Interviewer: The target is glycine cleavage system H protein: MAEKEKLYFTNEHEWIEVISEDYVRIGISDYAVEQLGDVVFVELPAVNDTMKKEEGFATVESVKSSSDIYGPVEGTIVKVNDSLEDEPEKLNDAPFSAGWIVEVQVSGQLNTEEWMDAKTYDEFVSE

The starting nanobody is: EVQLVESGGGLVQAGGSLRLFCAASGFTIKKAGIAWLRQAPGKRREWVADIYPNNNTYYADSVKDRFTISRDNAKNTVSLQMNSLKPEDTAIYFCARIRPSVFGRNRGNDEAYDYWGQGTQVTVSS

Modelled complex:
């Protein structure tokens, strides 16, 4: 079973890995990176920043364009993938693994029903 | 061939209700993001509401709590229930398919959509 099949996805192409009931890892999908092209810069948040649903927490810049990444949960950012400062191409090369962006301590309850599973997401982007 | 066809428009009194339908062919509506937009005479087209797979729905502030977007997968349609209608809701209403490649929240840009219906007129009399 591919690692992608265990992830949840938003309509803004963020992925969410549920590590525990109050802890998640977040990145952007291979489809998102394919649309952006070669990533040249990632504007990362700081540890202890508050994440709010539907608000941008980071920015990805490619040669062609720039896109905000939106928070899928309410919580506190507890880890940031600092390697993306020096190696932003990790988003291109390994979006679901080395290209992770933040880990978040979730406030309140997770609601995975508001996200797409991998099958639904693949159908959404396949058009 | 992808097509979107709106229906259900008409003349309605202020305070009344109307239900619009968007029939899709050439693709499965369940798998797509679908939006309603409207254009009043002399104004720019504005985003009204959209619905995504997993039934996430979003609404413009001007219609929030009065309009409801929903999807009927069996009929391959999206509908817009419009309650408590006001004269300022008078417009041509379009349904459109949202490009999955579009990032961000700006739904007012026509380039966010790859297919459009021809529109249906809604007129709200005082």
């Amino acid at each position: 079973m591919a690692e992608k099949e265990k992830l949840y996805f938003t309509n803004e192409h963020e992925w969410i890995e549920v590590i525990s009931e109050d802890y998640v890892r977040i990145g952007i999908s291979d489809y998102a990176v394919e649309q952006l092209g070669d990533v040249v810069f990632v504007e990362l948040p700081a540890v202890n920043d508050t994440m709010k649903k539907e608000e941008g927490f980071a920015t990805v810049e490619s040669v062609k364009s720039s896109s905000d990444i939106y928070g899928p949960v309410e919580g506190t950012i507890v880890k940031v993938n600092d390697s993306l400062e020096d190696e932003p191409e990790k988003l291109n090369d390994a979006p679901f693994s080395a290209g992770w962006i933040v880990e978040v301590q979730v406030s309140g309850q997770l609601n995975t029903e508001e996200w797409m599973d991998a099958k639904t997401y693949d159908e959404f982007v396949s058009e | 061939e992808v097509q979107l066809v709106e229906s259900g428009g008409g003349l309605v009194q202020a305070g009344g209700s109307l239900r619009l339908f968007c029939a899709a062919s050439g693709f499965t509506i369940k798998k797509a993001g679908i939006a309603w937009l409207r254009q009043a005479p002399g104004k720019r087209r504005e985003w009204v509401a959209d619905i995504y797979p997993n039934n996430n729905t979003y609404y413009a502030d001007s219609v929030k709590d009065r309009f409801t977007i929903s999807r009927d997968n069996a009929k391959n349609t999206v509908s817009l229930q419009m309650n408590s209608l006001k004269p300022e809701d008078t417009a041509i209403y379009f349904c459109a398919r949202i490009r999955p490649s579009v990032f961000g929240r700006n739904r007012g840009n026509d380039e966010a959509y790859d297919y459009w219906g021809q529109g249906t007129q809604v007129t709200v009399s005082s």

Where do they meet?

Designer: The site includes an acidic patch around target E12 and E54, a loop from E113 to M116, and a helix carrying F124 and V125. Both chains are numbered sequentially, without an antibody scheme. All structures and binding effects here are predicted rather than measured.

Interviewer: The first mutant has Y to D at position 52, Y to W at 58 and R to S at 105. Y52 rests against target N11 and F124, Y58 hydrogen-bonds to N11, and R105 forms salt bridges with target E12 and E54. Harmful or helpful?

Designer: Very harmful, the prediction suggests. No reliable binding arrangement emerges. Losing positive charge and adding negative charge probably suits this acidic site poorly.

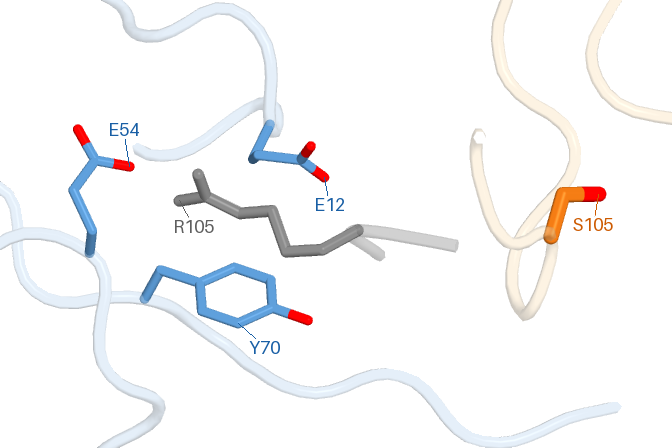
R to S at position 105, with the old side chain gray, the new orange, and target E12, E54 and Y70 blue. Here and below, any dashes link polar atoms that lie close in one sampled model; the text goes by what most predictions agree on, which may be fewer bonds.

Interviewer: Take Y to W at position 52, beside target N11 and F124, with R to A at 107, which has no stable contact. Is binding preserved, improved or reduced?

Designer: Sharply reduced in the prediction, with no dependable placement. Tryptophan may be too bulky, though the lost charge could also matter.

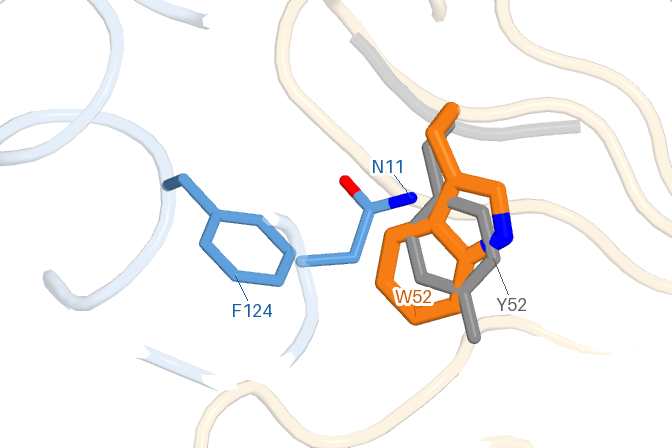
Y to W at position 52, with target N11 and F124.

Interviewer: Next come S to L at position 101, V to G at 102 and F to L at 103. S101's backbone bonds to target Y31, V102 grazes E12 and H13, and F103 lies against a patch including H13 and L36. What affinity change is expected?

Designer: A large decrease. Without a credible complex, the contacts cannot say which replacement is responsible.

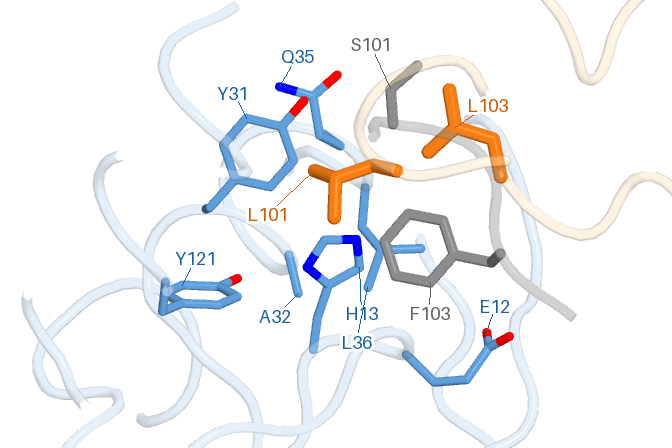
F to L at position 103 and S to L at 101, with target H13, Y31, Q35 and L36.

Interviewer: Consider G to R at position 104, and R to N at both 105 and 107. G104's backbone bonds to target E12, beside R105's salt bridges. What does this do to binding?

Designer: It greatly weakens predicted binding and leaves the placement uncertain. The loop loses net positive charge, which may matter opposite glutamates.

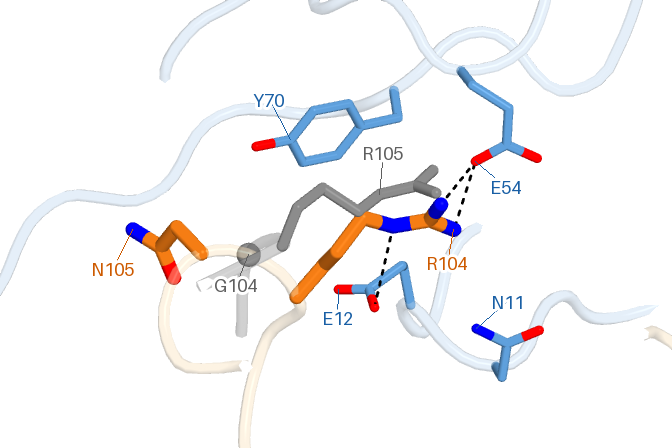
G to R at position 104 and R to N at 105, with target E12, E54 and Y70.

Interviewer: Now G to R at position 104 comes with K to V at 31 and N to V at 56. K31 touches target E123, and N56 skims N11 and E114. Does the nanobody bind more or less avidly?

Designer: Far more avidly, as modelled, and this becomes the parent. R104 keeps the backbone bond and adds a salt bridge to target E12. V31 still touches E123, and V56 settles against E114. Adding arginine while keeping R105 and R107 plausibly suits the acidic surface, though the valines may contribute.

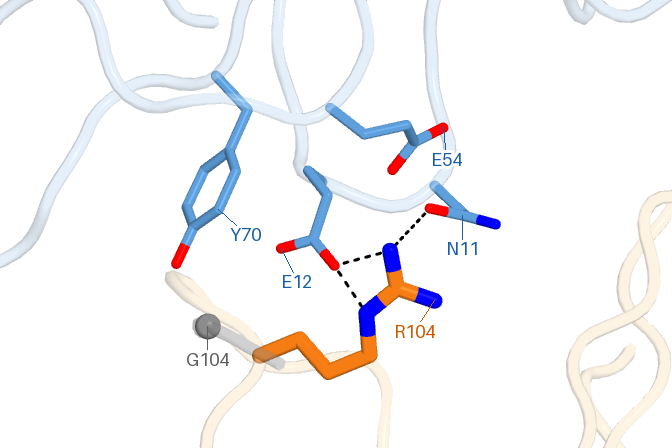
G to R at position 104, with target N11, E12, E54 and Y70.

Interviewer: Evaluate V to N at position 56, S to L at 101 and R to S at 104. V56 meets target E114, S101 now only brushes Y31, and R104 pairs with E12. Better, worse or equivalent?

Designer: A much worse predicted binder. N56 bonds to target E114's backbone and L101's backbone to H13, but S104 hardly reaches E12. The new bonds probably cannot repay the lost salt bridge.

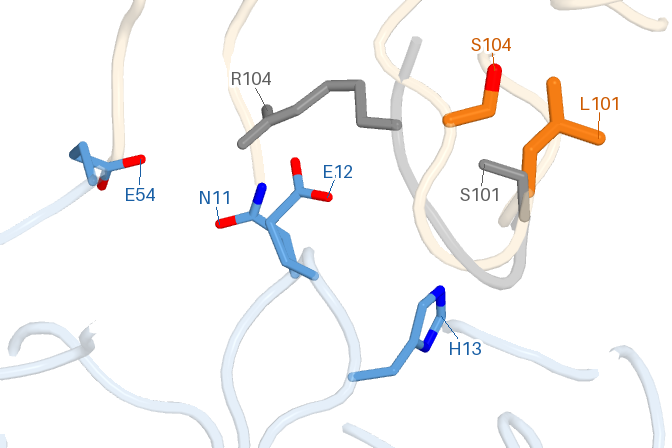
R to S at position 104 and S to L at 101, with target E12, H13 and E54.

Interviewer: What about Y to R at position 52, against target N11 and F124, and V to I at 102, just within reach of E12 and H13? Harmful or helpful?

Designer: Predicted to be very harmful, with no convincing fit. Every mutant lacking Y52 so far fares badly, suggesting that its ring matters.

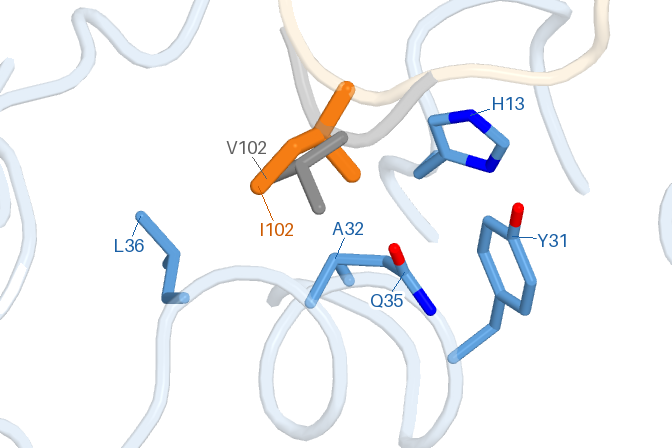
V to I at position 102, with target H13, Y31, Q35 and L36.

Interviewer: Take P to K at position 53, S to E at 101 and V to K at 102. P53 nestles against target M116 and F124, while the others make glancing contacts. Is binding preserved, improved or reduced?

Designer: Greatly reduced, by prediction, and the complex is uncertain. Lysine may suit that hydrophobic patch less than compact proline does, but its effect is not isolated.

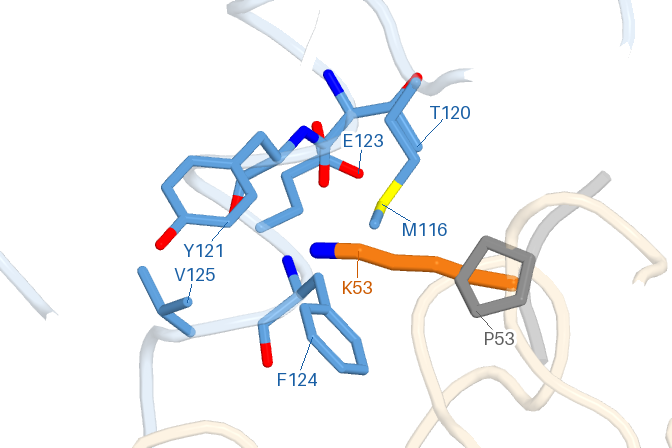
P to K at position 53, with target M116, T120 and F124.

Interviewer: Next are N to F at position 54 and V to N at 102. Binder N54 bonds to the backbones of target E113 and W115, while V102 remains peripheral. What is the expected affinity change?

Designer: A large decrease. F54 lies against target E114 and W115, and N102 has no lasting contact. Phenylalanine's side chain cannot replace those hydrogen bonds, which may contribute.

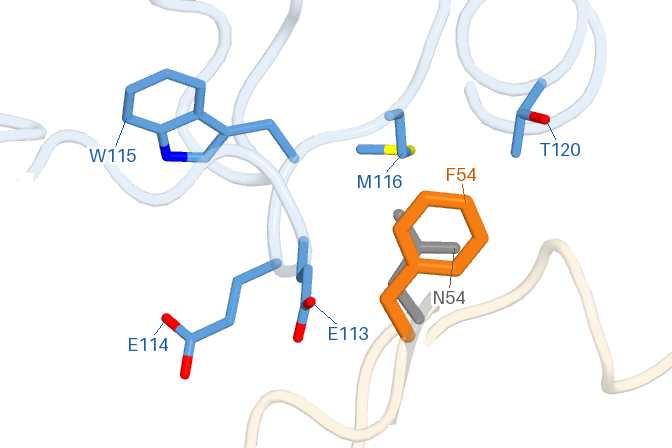
N to F at position 54, with target E113, E114 and W115.

Interviewer: Suppose instead N to K at position 54, facing that same loop, with F to G at 103, which now touches target L36 and S67. What does that do to binding?

Designer: It strengthens predicted binding, and both replacements enter the parent. K54 lies along target E114, W115 and M116, while G103 scarcely touches E12. So neither asparagine's bonds nor the ring at 103 appears essential. A flexible, positive side chain may suit this acidic loop, although glycine could share the credit.

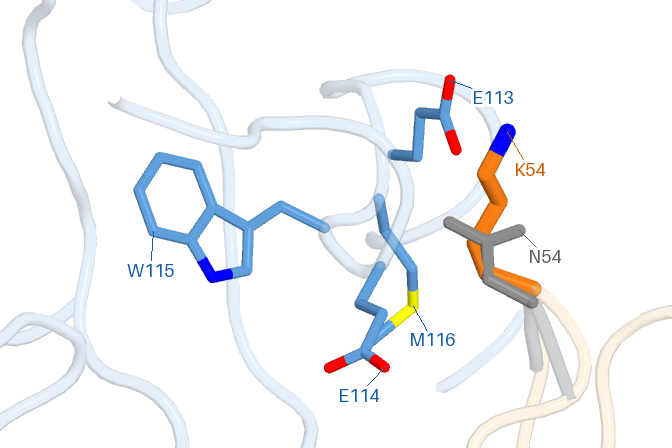
N to K at position 54, with target E113 through M116.

Interviewer: Now Y to T at position 52, R to N at 104 and R to Y at 105. Y52 still meets target N11 and F124, and both arginines pair with target E54. More or less avid?

Designer: Far less avid, the prediction suggests, with no trustworthy arrangement. Removing the ring at 52 and both charges probably undermines separate parts of the interface.

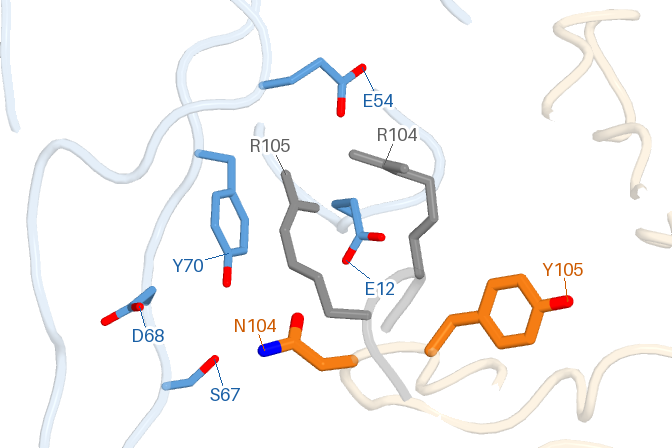
R to Y at position 105 and R to N at 104, with target E12, E54 and Y70.

Interviewer: Evaluate I to V at position 29, K to G at 54 and G to L at 103. I29 has no regular partner, K54 spans target E114 to M116, and G103 grazes E12. Better, worse or equivalent?

Designer: Much worse, as computed. L103 rests on target E12, but G54 only skims E113 and E114. Losing lysine's packing is a likely cause, though contacts also shift around binder Y58 and R105.

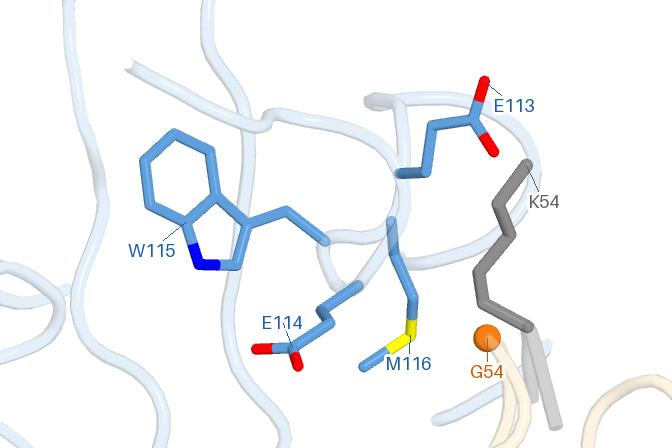
K to G at position 54, with target E113 through M116.

Interviewer: Consider V to R at position 31, P to Y at 100 and R to Y at 107. V31 touches target E123, and R107 has no steady partner. P100 sits against target Y31, F124 and V125, its backbone bonded to H13. Harmful or helpful?

Designer: Very harmful in the prediction, with no reliable fit. Tyrosine may crowd the space proline occupies, though the other replacements could also hurt.

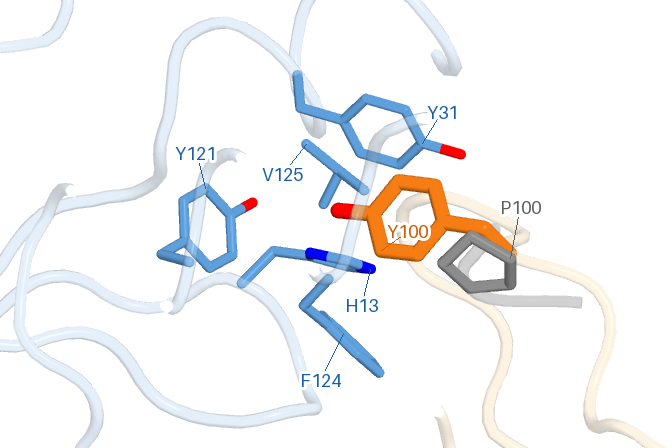
P to Y at position 100, with target H13, Y31, F124 and V125.

Interviewer: Take two reversions, V to K at position 31 and K to N at 54, plus N to G at 55. V31 meets target E123, K54 follows E114 to M116, and N55 lacks a stable contact. Is binding preserved, improved or reduced?

Designer: Reduced, as modelled. K31 still touches target E123, and N54 bonds to the backbones of E114 and W115. This fits a preference for V31 or K54, without separating them from position 55.

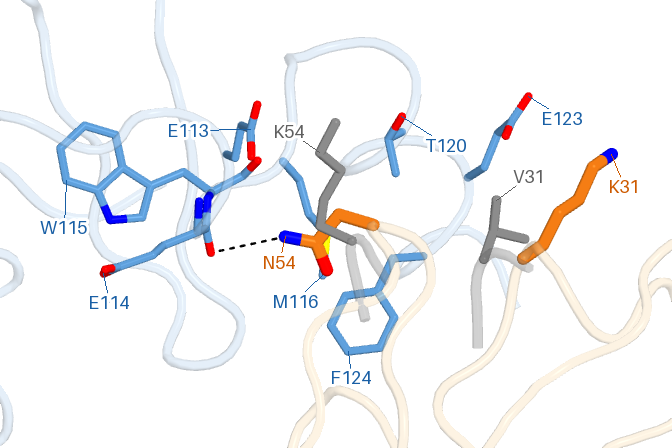
K to N at position 54 and V to K at 31, with target E114, W115 and E123.

Interviewer: Next are K to S at position 30, V to A at 102 and N to L at 106. None consistently touches the target in the parent. What affinity change is expected?

Designer: An increase, so all three are kept. The new residues make no lasting contact either. Binder Y58 gains a hydrogen bond to target E54, and R104 takes over from R105 against target Y70. The loops may settle differently, but the contacts offer no direct explanation.

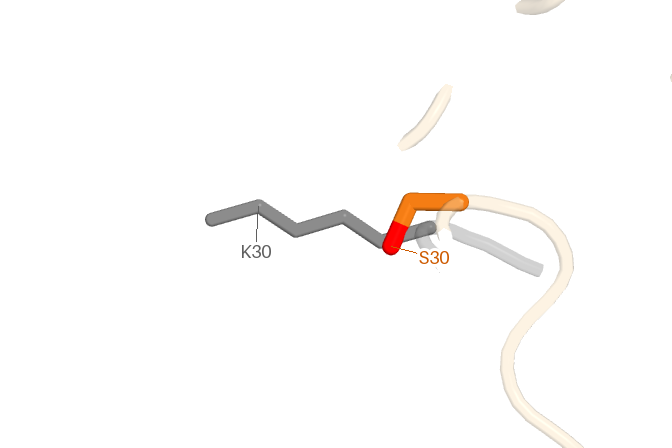
K to S at position 30, with no target residue near enough to show.

Interviewer: Which design is best overall?

Designer: That last mutant, predicted to bind far better than the start. It carries forward S30, V31, K54, V56, A102, G103, R104 and L106: EVQLVESGGGLVQAGGSLRLFCAASGFTISVAGIAWLRQAPGKRREWVADIYPKNVTYYADSVKDRFTISRDNAKNTVSLQMNSLKPEDTAIYFCARIRPSAGRRLRGNDEAYDYWGQGTQVTVSS

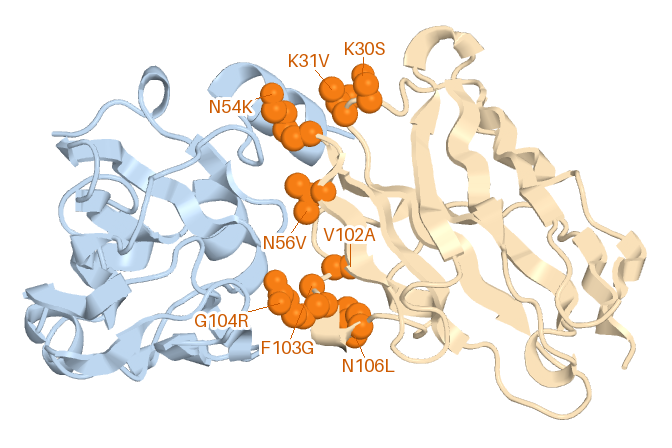
The final complex, with the target pale blue, the binder pale orange and side chains that differ from the start as orange spheres.

Interviewer: What does this target want from a binder?

Designer: The predictions favor arginines at 104 and 105. In the final design, R104 pairs with target E12 and E54, while R105 bonds to the backbone of S66. They also favor rings of modest size, binder Y52, P53 and P100, gathered around target F124, with Y58 supplying a hydrogen bond to target E54. Lysine at 54 and valine at 56 appear to suit the target's E114 loop, and valine at 31 suffices against E123. Positions 102 and 103 can be small.

They argue against stripping positive charge from 104 and 105, replacing Y52 or those prolines, and putting glycine or phenylalanine at 54. Because every mutant combines replacements, each of these preferences remains an inference.